Edits to a nanobody against a nucleotidyl transferase domain

The surface covered by the binder spans a helical face rich in nonpolar side chains, the neighbouring strands, and loops bearing acidic and basic residues. It belongs to a polymerase nucleotidyl transferase domain-containing protein from the Bacteroidota/Chlorobiota group, and the binder is a 125-residue nanobody. All structures and binding outcomes here are a computer model's predictions about the interface, not measurements.

Target sequence: MSTKDEILSQLQQVKPVLVSEYGLKRIGLFGSFARNEQNNESDIDIIIEIAEPNFSSFAGTLILLEKVLGKKVDLVRKHSKMRKSLVDRIEKEVIYV

Starting nanobody: QVQLQESGGGLVQPGGSLRLSCAASGLTSSIRNMGWFRQAPGKEREFVAMIITRDGSTDYADSVKGRFTISRDNGKNTVYLQMDSLKPEDTAVYYCAAGPVIDYGDPDEGSYFSWGQGTQVTVSS

Numbering runs sequentially along each chain and follows no antibody scheme. Edited residues always belong to the binder. Each variant is made from and compared with the best design so far, initially the starting nanobody, which has no reliably defined position on the target.

The first variant is S111→T in CDR3, where the serine has no assignable contacts. Predicted binding is unchanged. The binder's placement stays uncertain with the extra methyl group, and the edit is dropped.

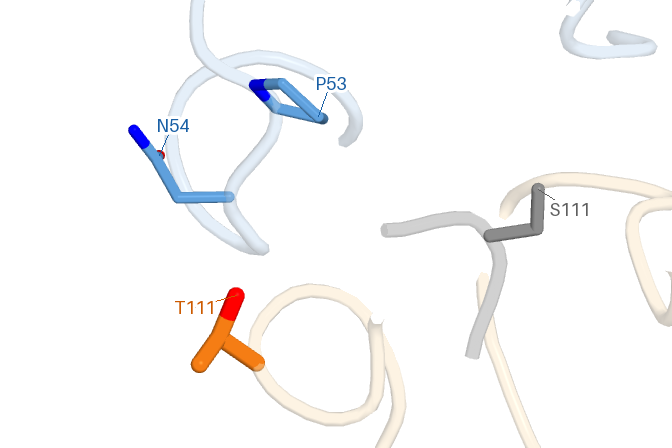
S111→T near target P53 and N54, with the old binder laid onto the new pose, the old side chain gray, the new one orange and target residues blue. Only one of the repeated predictions is pictured each time, with dashes for its possible hydrogen bonds; the text counts only contacts that most of the models share.

R32→S + P100→S replaces a CDR1 arginine and a CDR3 proline, neither with known partners. Predicted affinity is lower. The edits remove a charge and a backbone constraint, but without a dependable pose neither loss can be tied to the result.

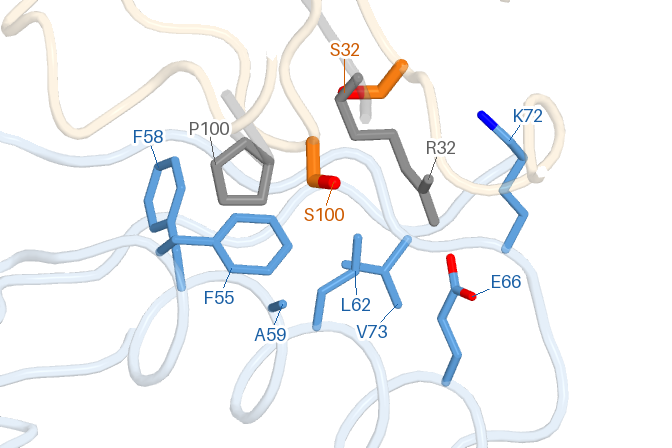
R32→S + P100→S with target F55, F58, A59, L62 and E66.

S30→Y puts a large aromatic ring in place of a CDR1 serine whose contacts are also undefined. Predicted binding stays about the same. The binder still has no settled position, and the serine remains.

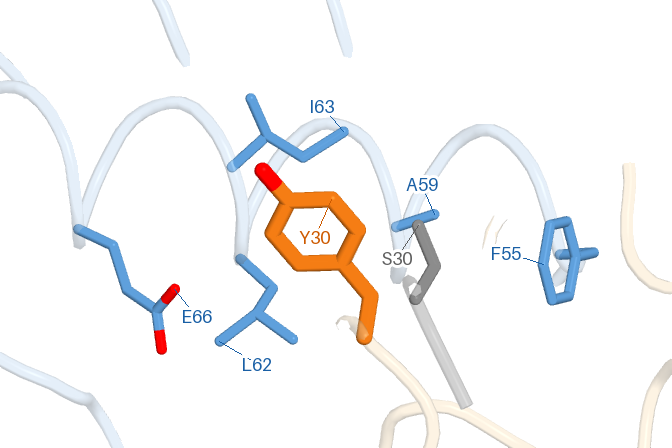
S30→Y with target F55, A59, L62, I63 and E66.

V101→T + F113→H makes two CDR3 side chains more polar, again with no established contacts to start from. The pair reduces predicted binding. The complex remains too uncertain to show why, or which edit is responsible.

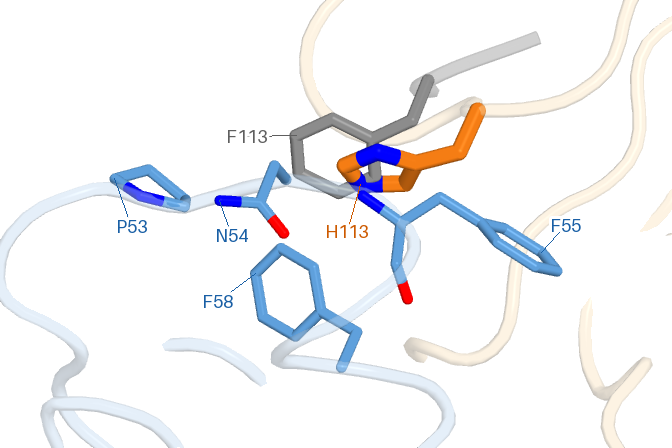
F113→H with target P53, N54, F55 and F58.

G110→S + S114→F enlarges two small CDR3 residues that cannot yet be placed against the target. Predicted affinity is essentially level. No trustworthy pose emerges, and the starting nanobody is still the best design so far.

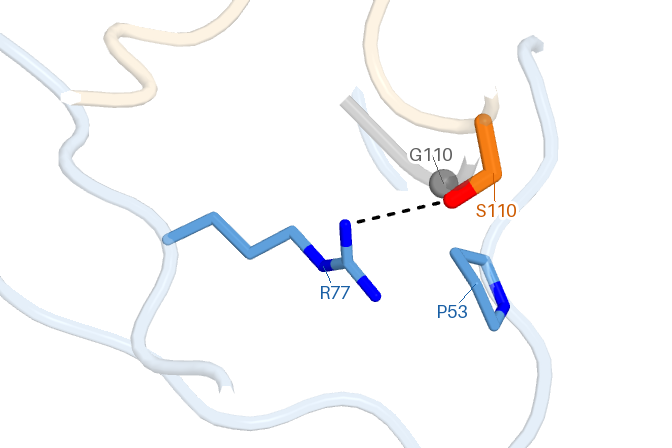
G110→S with target P53 and R77.

S30→V exchanges the CDR1 serine, still without defined partners, for a small branched hydrocarbon. Predicted binding is improved, and the edit is carried forward. The binder now takes a well-defined position, with V30 against target F55, A59 and I63. Since tyrosine brings no such gain, this helical patch probably suits a compact nonpolar side chain better than a hydroxyl or a bulky ring.

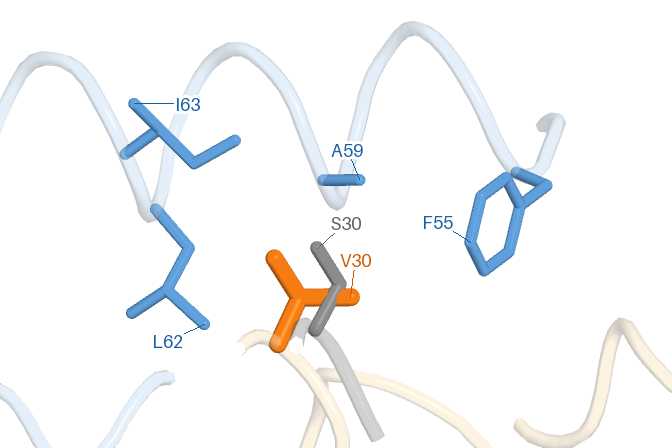
S30→V with target F55, A59, L62 and I63.

D103→N + D108→S + G110→E redistributes charge in CDR3. Beforehand, D103 hydrogen-bonds to target H79, D108 lies against H79 and forms a salt bridge with target R77, and G110 grazes R77. Predicted affinity is higher, and all three edits are kept. E110 takes over the salt bridge, adds a backbone hydrogen bond to R77, and rests against target H79 and K81, while N103 and S108 make only marginal contact. Elsewhere, binder Y104 gains packing against target V76 and a hydrogen bond to D45, and binder D106 bonds to H79. An acid may be better placed at 110 to meet this basic stretch, although the variant does not isolate that edit.

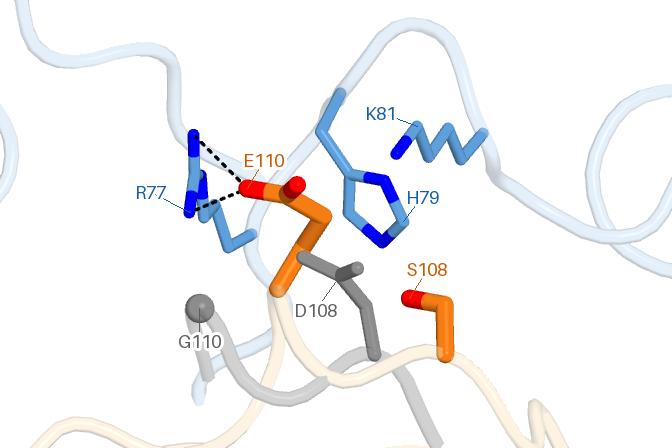
D108→S + G110→E with target R77, H79 and K81.

In R54→K + G99→A, the old CDR2 arginine lies against target D43 and D74 and forms salt bridges with them, while the CDR3 glycine has no persistent contact. The variant improves predicted binding and becomes the best design so far. K54 keeps the salt bridges, and A99 just reaches target F55. Binder S114 now meets F55 and binder Q1 hydrogen-bonds to target S56, though E110 loses its salt bridge to R77. Lysine appears sufficient for the acidic patch and alanine may steady the base of CDR3, but their contributions cannot be separated.

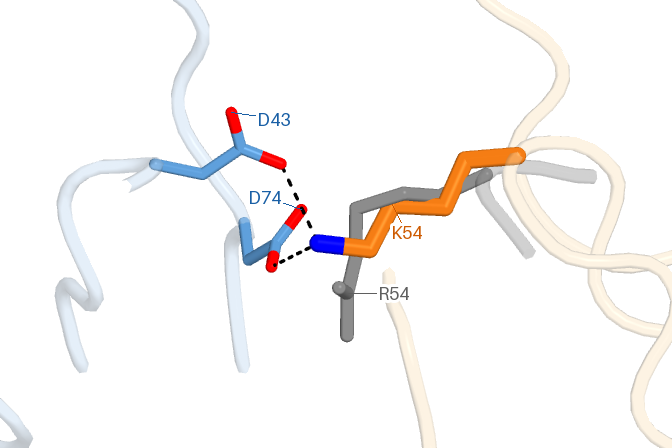
R54→K with target D43 and D74.

D106→W + S114→M replaces the aspartate bonded to target H79 and the serine touching target F55. Predicted affinity is much lower. M114 still contacts F55, but W106 only brushes target K81 and R83. Binder Y104 loses its contacts with target F30 and D45, and Q1 its bond to S56. A bulky neutral ring probably fits this basic loop poorly, though methionine may share the blame.

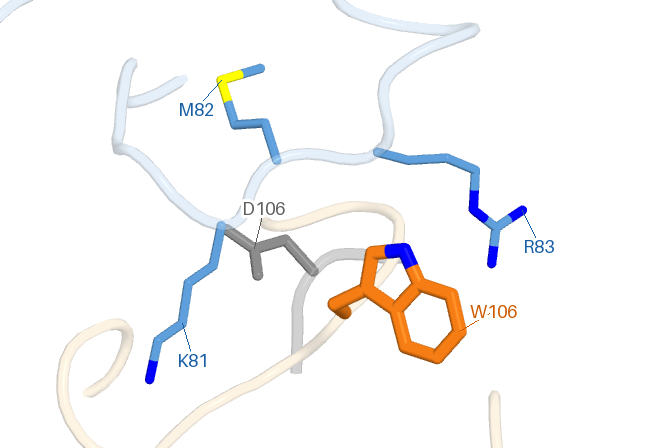
D106→W near target K81, M82 and R83, with the old binder laid onto the new pose.

Next comes E110→G + F113→D. The glutamate has a backbone hydrogen bond to target R77, lies along H79 and K81, and pairs with the charge of K81; the phenylalanine sits among target P53, N54, F55, F58 and R77. Predicted binding is greatly reduced. G110 retains only the backbone bond, while D113 stays against F55 and F58 and forms a salt bridge with R77. In this combination, the new charge pair apparently cannot offset the side-chain contacts given up.

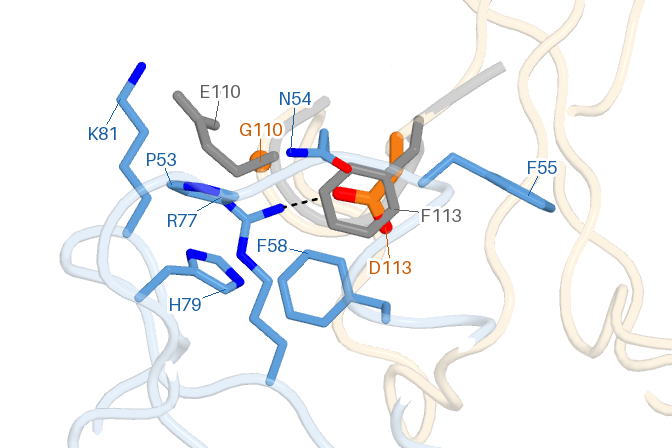
E110→G + F113→D with target F55, F58, R77, H79 and K81.

I102→L + Y104→K + D106→S alters the middle of CDR3. I102 touches target D74 and pairs backbone to backbone with L75. Y104 lies against target F30, V76 and L86 and hydrogen-bonds to D45, and D106 bonds to target H79. Predicted affinity falls sharply. L102 and S106 preserve the earlier contacts, whereas K104 merely skims L86, and binder E110 no longer rests on H79. Putting a charged lysine where a ring covers nonpolar surface is a plausible cause, though that edit is not tested alone.

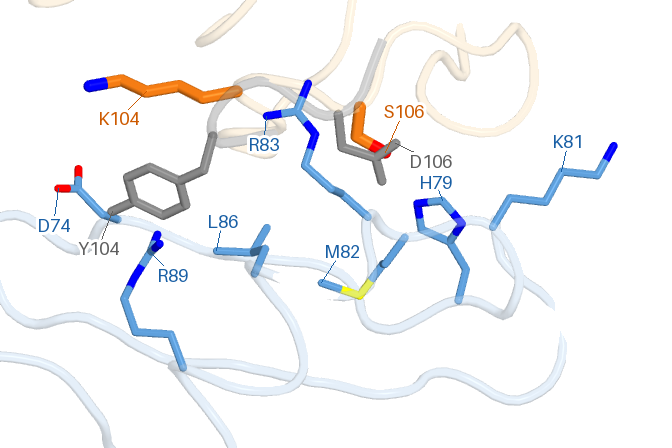
Y104→K + D106→S with target D74, H79, R83 and L86.

I102→V shortens the residue that touches target D74 and pairs with the L75 backbone. Predicted binding is unchanged, so isoleucine stays. Valine keeps both interactions, as might be expected where the hydrogen bond involves only main-chain atoms. Nearby, binder V101 gains contact with target R77, and N103 with V76 and R77, while Y104 loses F30, D45 and V76. These shifts may roughly cancel.

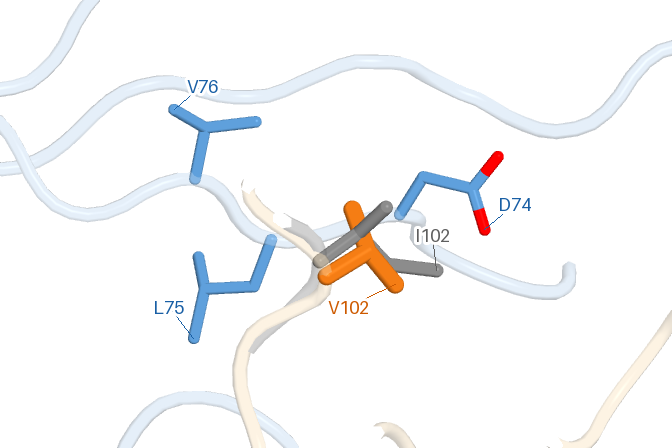
I102→V with target D74, L75 and V76.

G105→A adds a methyl group to a CDR3 residue with a backbone hydrogen bond to target R83. This gives lower predicted affinity. The bond survives, and the contacts do not explain the decline.

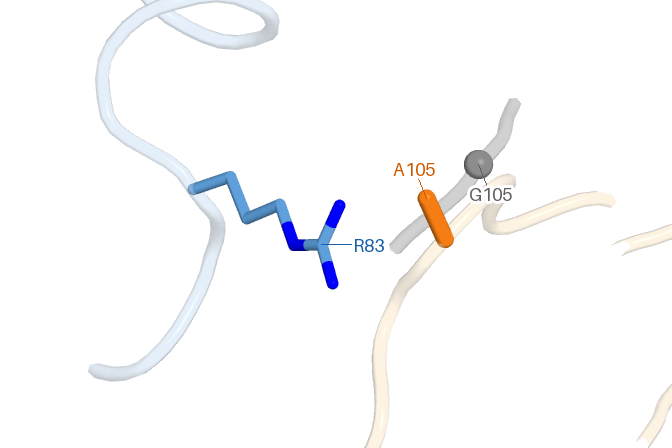
G105→A with target R83.

R32→G + I102→V removes the CDR1 side chain that lies on target L62 and forms a salt bridge with E66, and again shortens the residue beside target D74 and L75. The reduction in predicted binding is large. G32 makes no lasting contact, and V102 keeps only its backbone bond. Binder S108 and S111 gain contacts with target K81 and H79 respectively, while Y104 leaves F30 and S114 leaves F55. Because I102→V alone is neutral, losing the arginine is the likely cause.

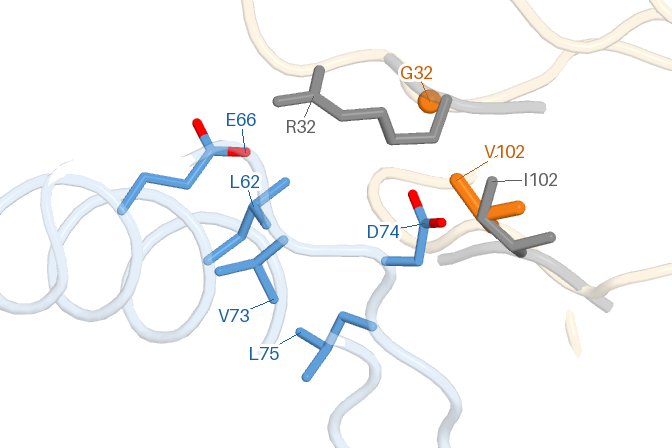
R32→G + I102→V with target L62, E66, D74 and L75.

G105→N places an amide side chain on the residue whose backbone bonds to target R83. Predicted affinity holds about steady, and the edit is not adopted. The bond persists, binder D59 gains a salt bridge with R83, and V101 and N103 engage target R77, while Y104 loses F30, D45 and V76. As asparagine is tolerated where alanine is not, a simple lack of room at 105 is unlikely.

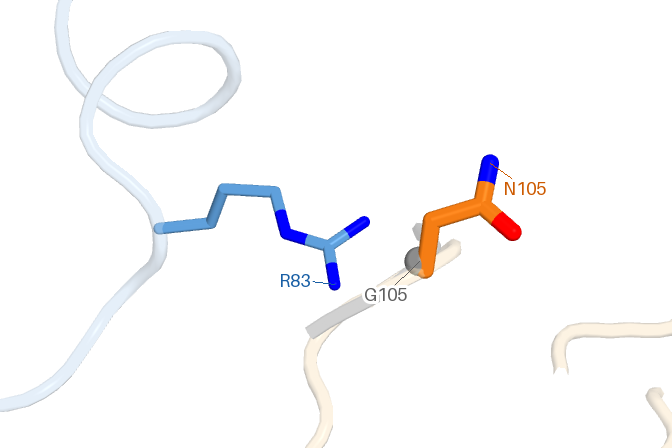
G105→N with target R83.

A98→F + F113→V enlarges a CDR3 alanine in faint contact with target F55 and trims the ring seated among target P53, N54, F55, F58 and R77. Predicted binding is strongly reduced. F98 presses on F55, but V113 reaches only F55 and F58. Binder P100 also loses F55 and A59, and Q1 its bond to S56. The new ring may displace P100 from the helix, while valine offers R77 neither a broad face nor an opposite charge.

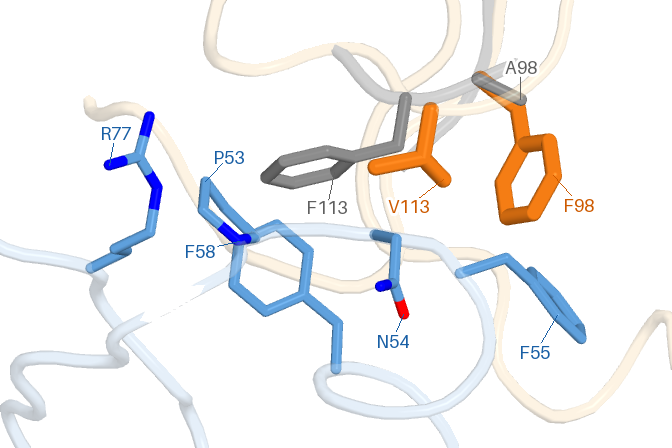
A98→F + F113→V with target P53, N54, F55, F58 and R77.

R32→K + S114→D changes the arginine at target L62 and E66 and the serine at target F55. Predicted affinity comes out lower. The old contacts remain, but K32 sits close to the like charge of target K72, and D114 puts an acid against an aromatic ring. Either repulsion or the cost of shielding that acid from water could account for the result.

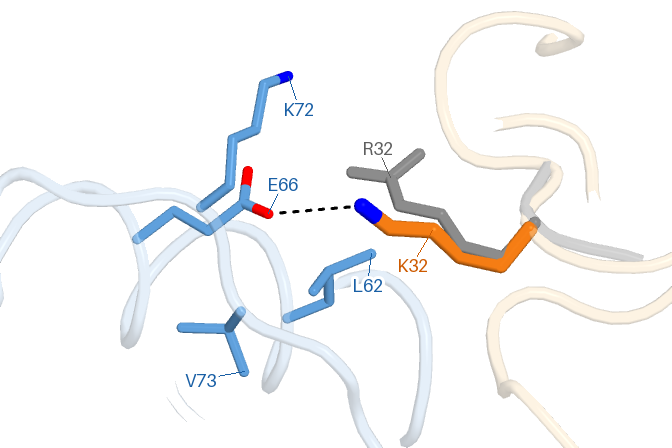
R32→K with target L62, E66, K72 and V73.

P100→Y + D106→M + F113→L replaces the proline on target F55, F58 and A59, the aspartate bonded to target H79, and the ring between the target helix and R77. Predicted binding drops steeply. The binder can no longer be placed reliably, so no new contacts can be assigned. Disturbing the helical and polar contacts together may be more than CDR3 can accommodate.

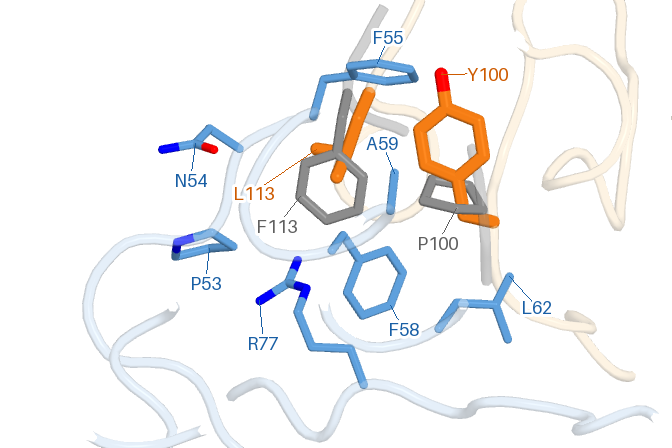
P100→Y + F113→L with target F55, F58, A59, L62 and R77.

V101→T + F113→D edits the valine against target F58 and L75 and the phenylalanine against target P53, N54, F55, F58 and R77. Predicted affinity is much higher, and both edits are kept. T101 retains the valine's contacts and also lies against R77 and hydrogen-bonds to it. D113 forms a salt bridge with the same arginine while still touching N54, F55 and F58. Binder D106 gains a salt bridge with target R83 and S108 settles against K81, although E110 loses its K81 salt bridge and S114 its contact with F55.

The hydroxyl and carboxylate probably work together around R77. Each edit also occurs in a variant with reduced predicted binding: T101 with H113 before the pose is defined, and D113 with G110 and V101. Their value therefore seems to depend on their surroundings, and neither earns the credit alone.

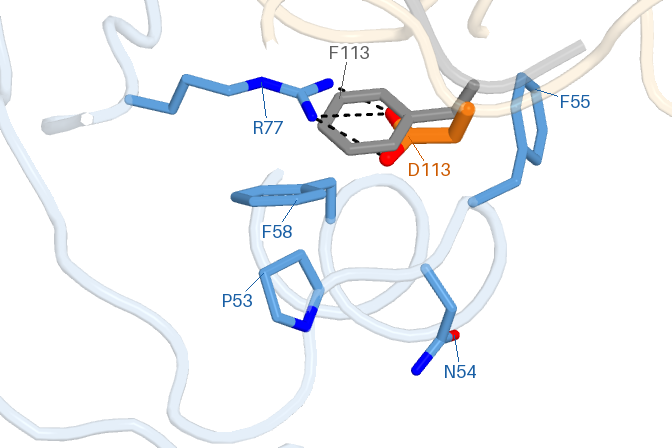
F113→D with target P53, N54, F55, F58 and R77.

This variant is the best design overall, carrying S30→V + R54→K + G99→A + V101→T + D103→N + D108→S + G110→E + F113→D. Its modelled interface is well defined, and its predicted binding is greatly improved over the start.

Final nanobody: QVQLQESGGGLVQPGGSLRLSCAASGLTSVIRNMGWFRQAPGKEREFVAMIITKDGSTDYADSVKGRFTISRDNGKNTVYLQMDSLKPEDTAVYYCAAAPTINYGDPSEESYDSWGQGTQVTVSS

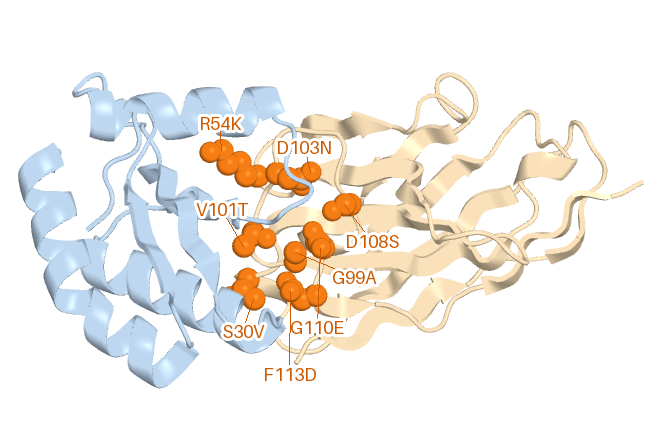
The whole final complex, with the target pale blue, the binder pale orange, and side chains that differ from the start as orange spheres.

On the target's helical face, the predictions favor compact nonpolar side chains: binder V30 against F55, A59 and I63, and binder P100 against F55, F58 and A59. Valine at 30 is the only gain traced to a single edit. The target's acidic sites suit long basic side chains, with binder R32 reaching across L62 to E66 and binder K54 meeting D43 and D74. Along the strand, isoleucine or valine at binder position 102 supports backbone pairing with target L75, and the ring of binder Y104 covers target V76 and L86.

Along the target's basic stretch, the predictions favor polar and acidic partners: binder T101 and D113 together at R77, E110 along R77, H79, S80 and K81, and D106 at R83. They disfavor alanine at binder position 105. They also disfavor variants that replace R32, strip the side chain from 110, put lysine at 104, or add bulky neutral groups at 98, 100 or 106, although these cautions rest on edits made in combination.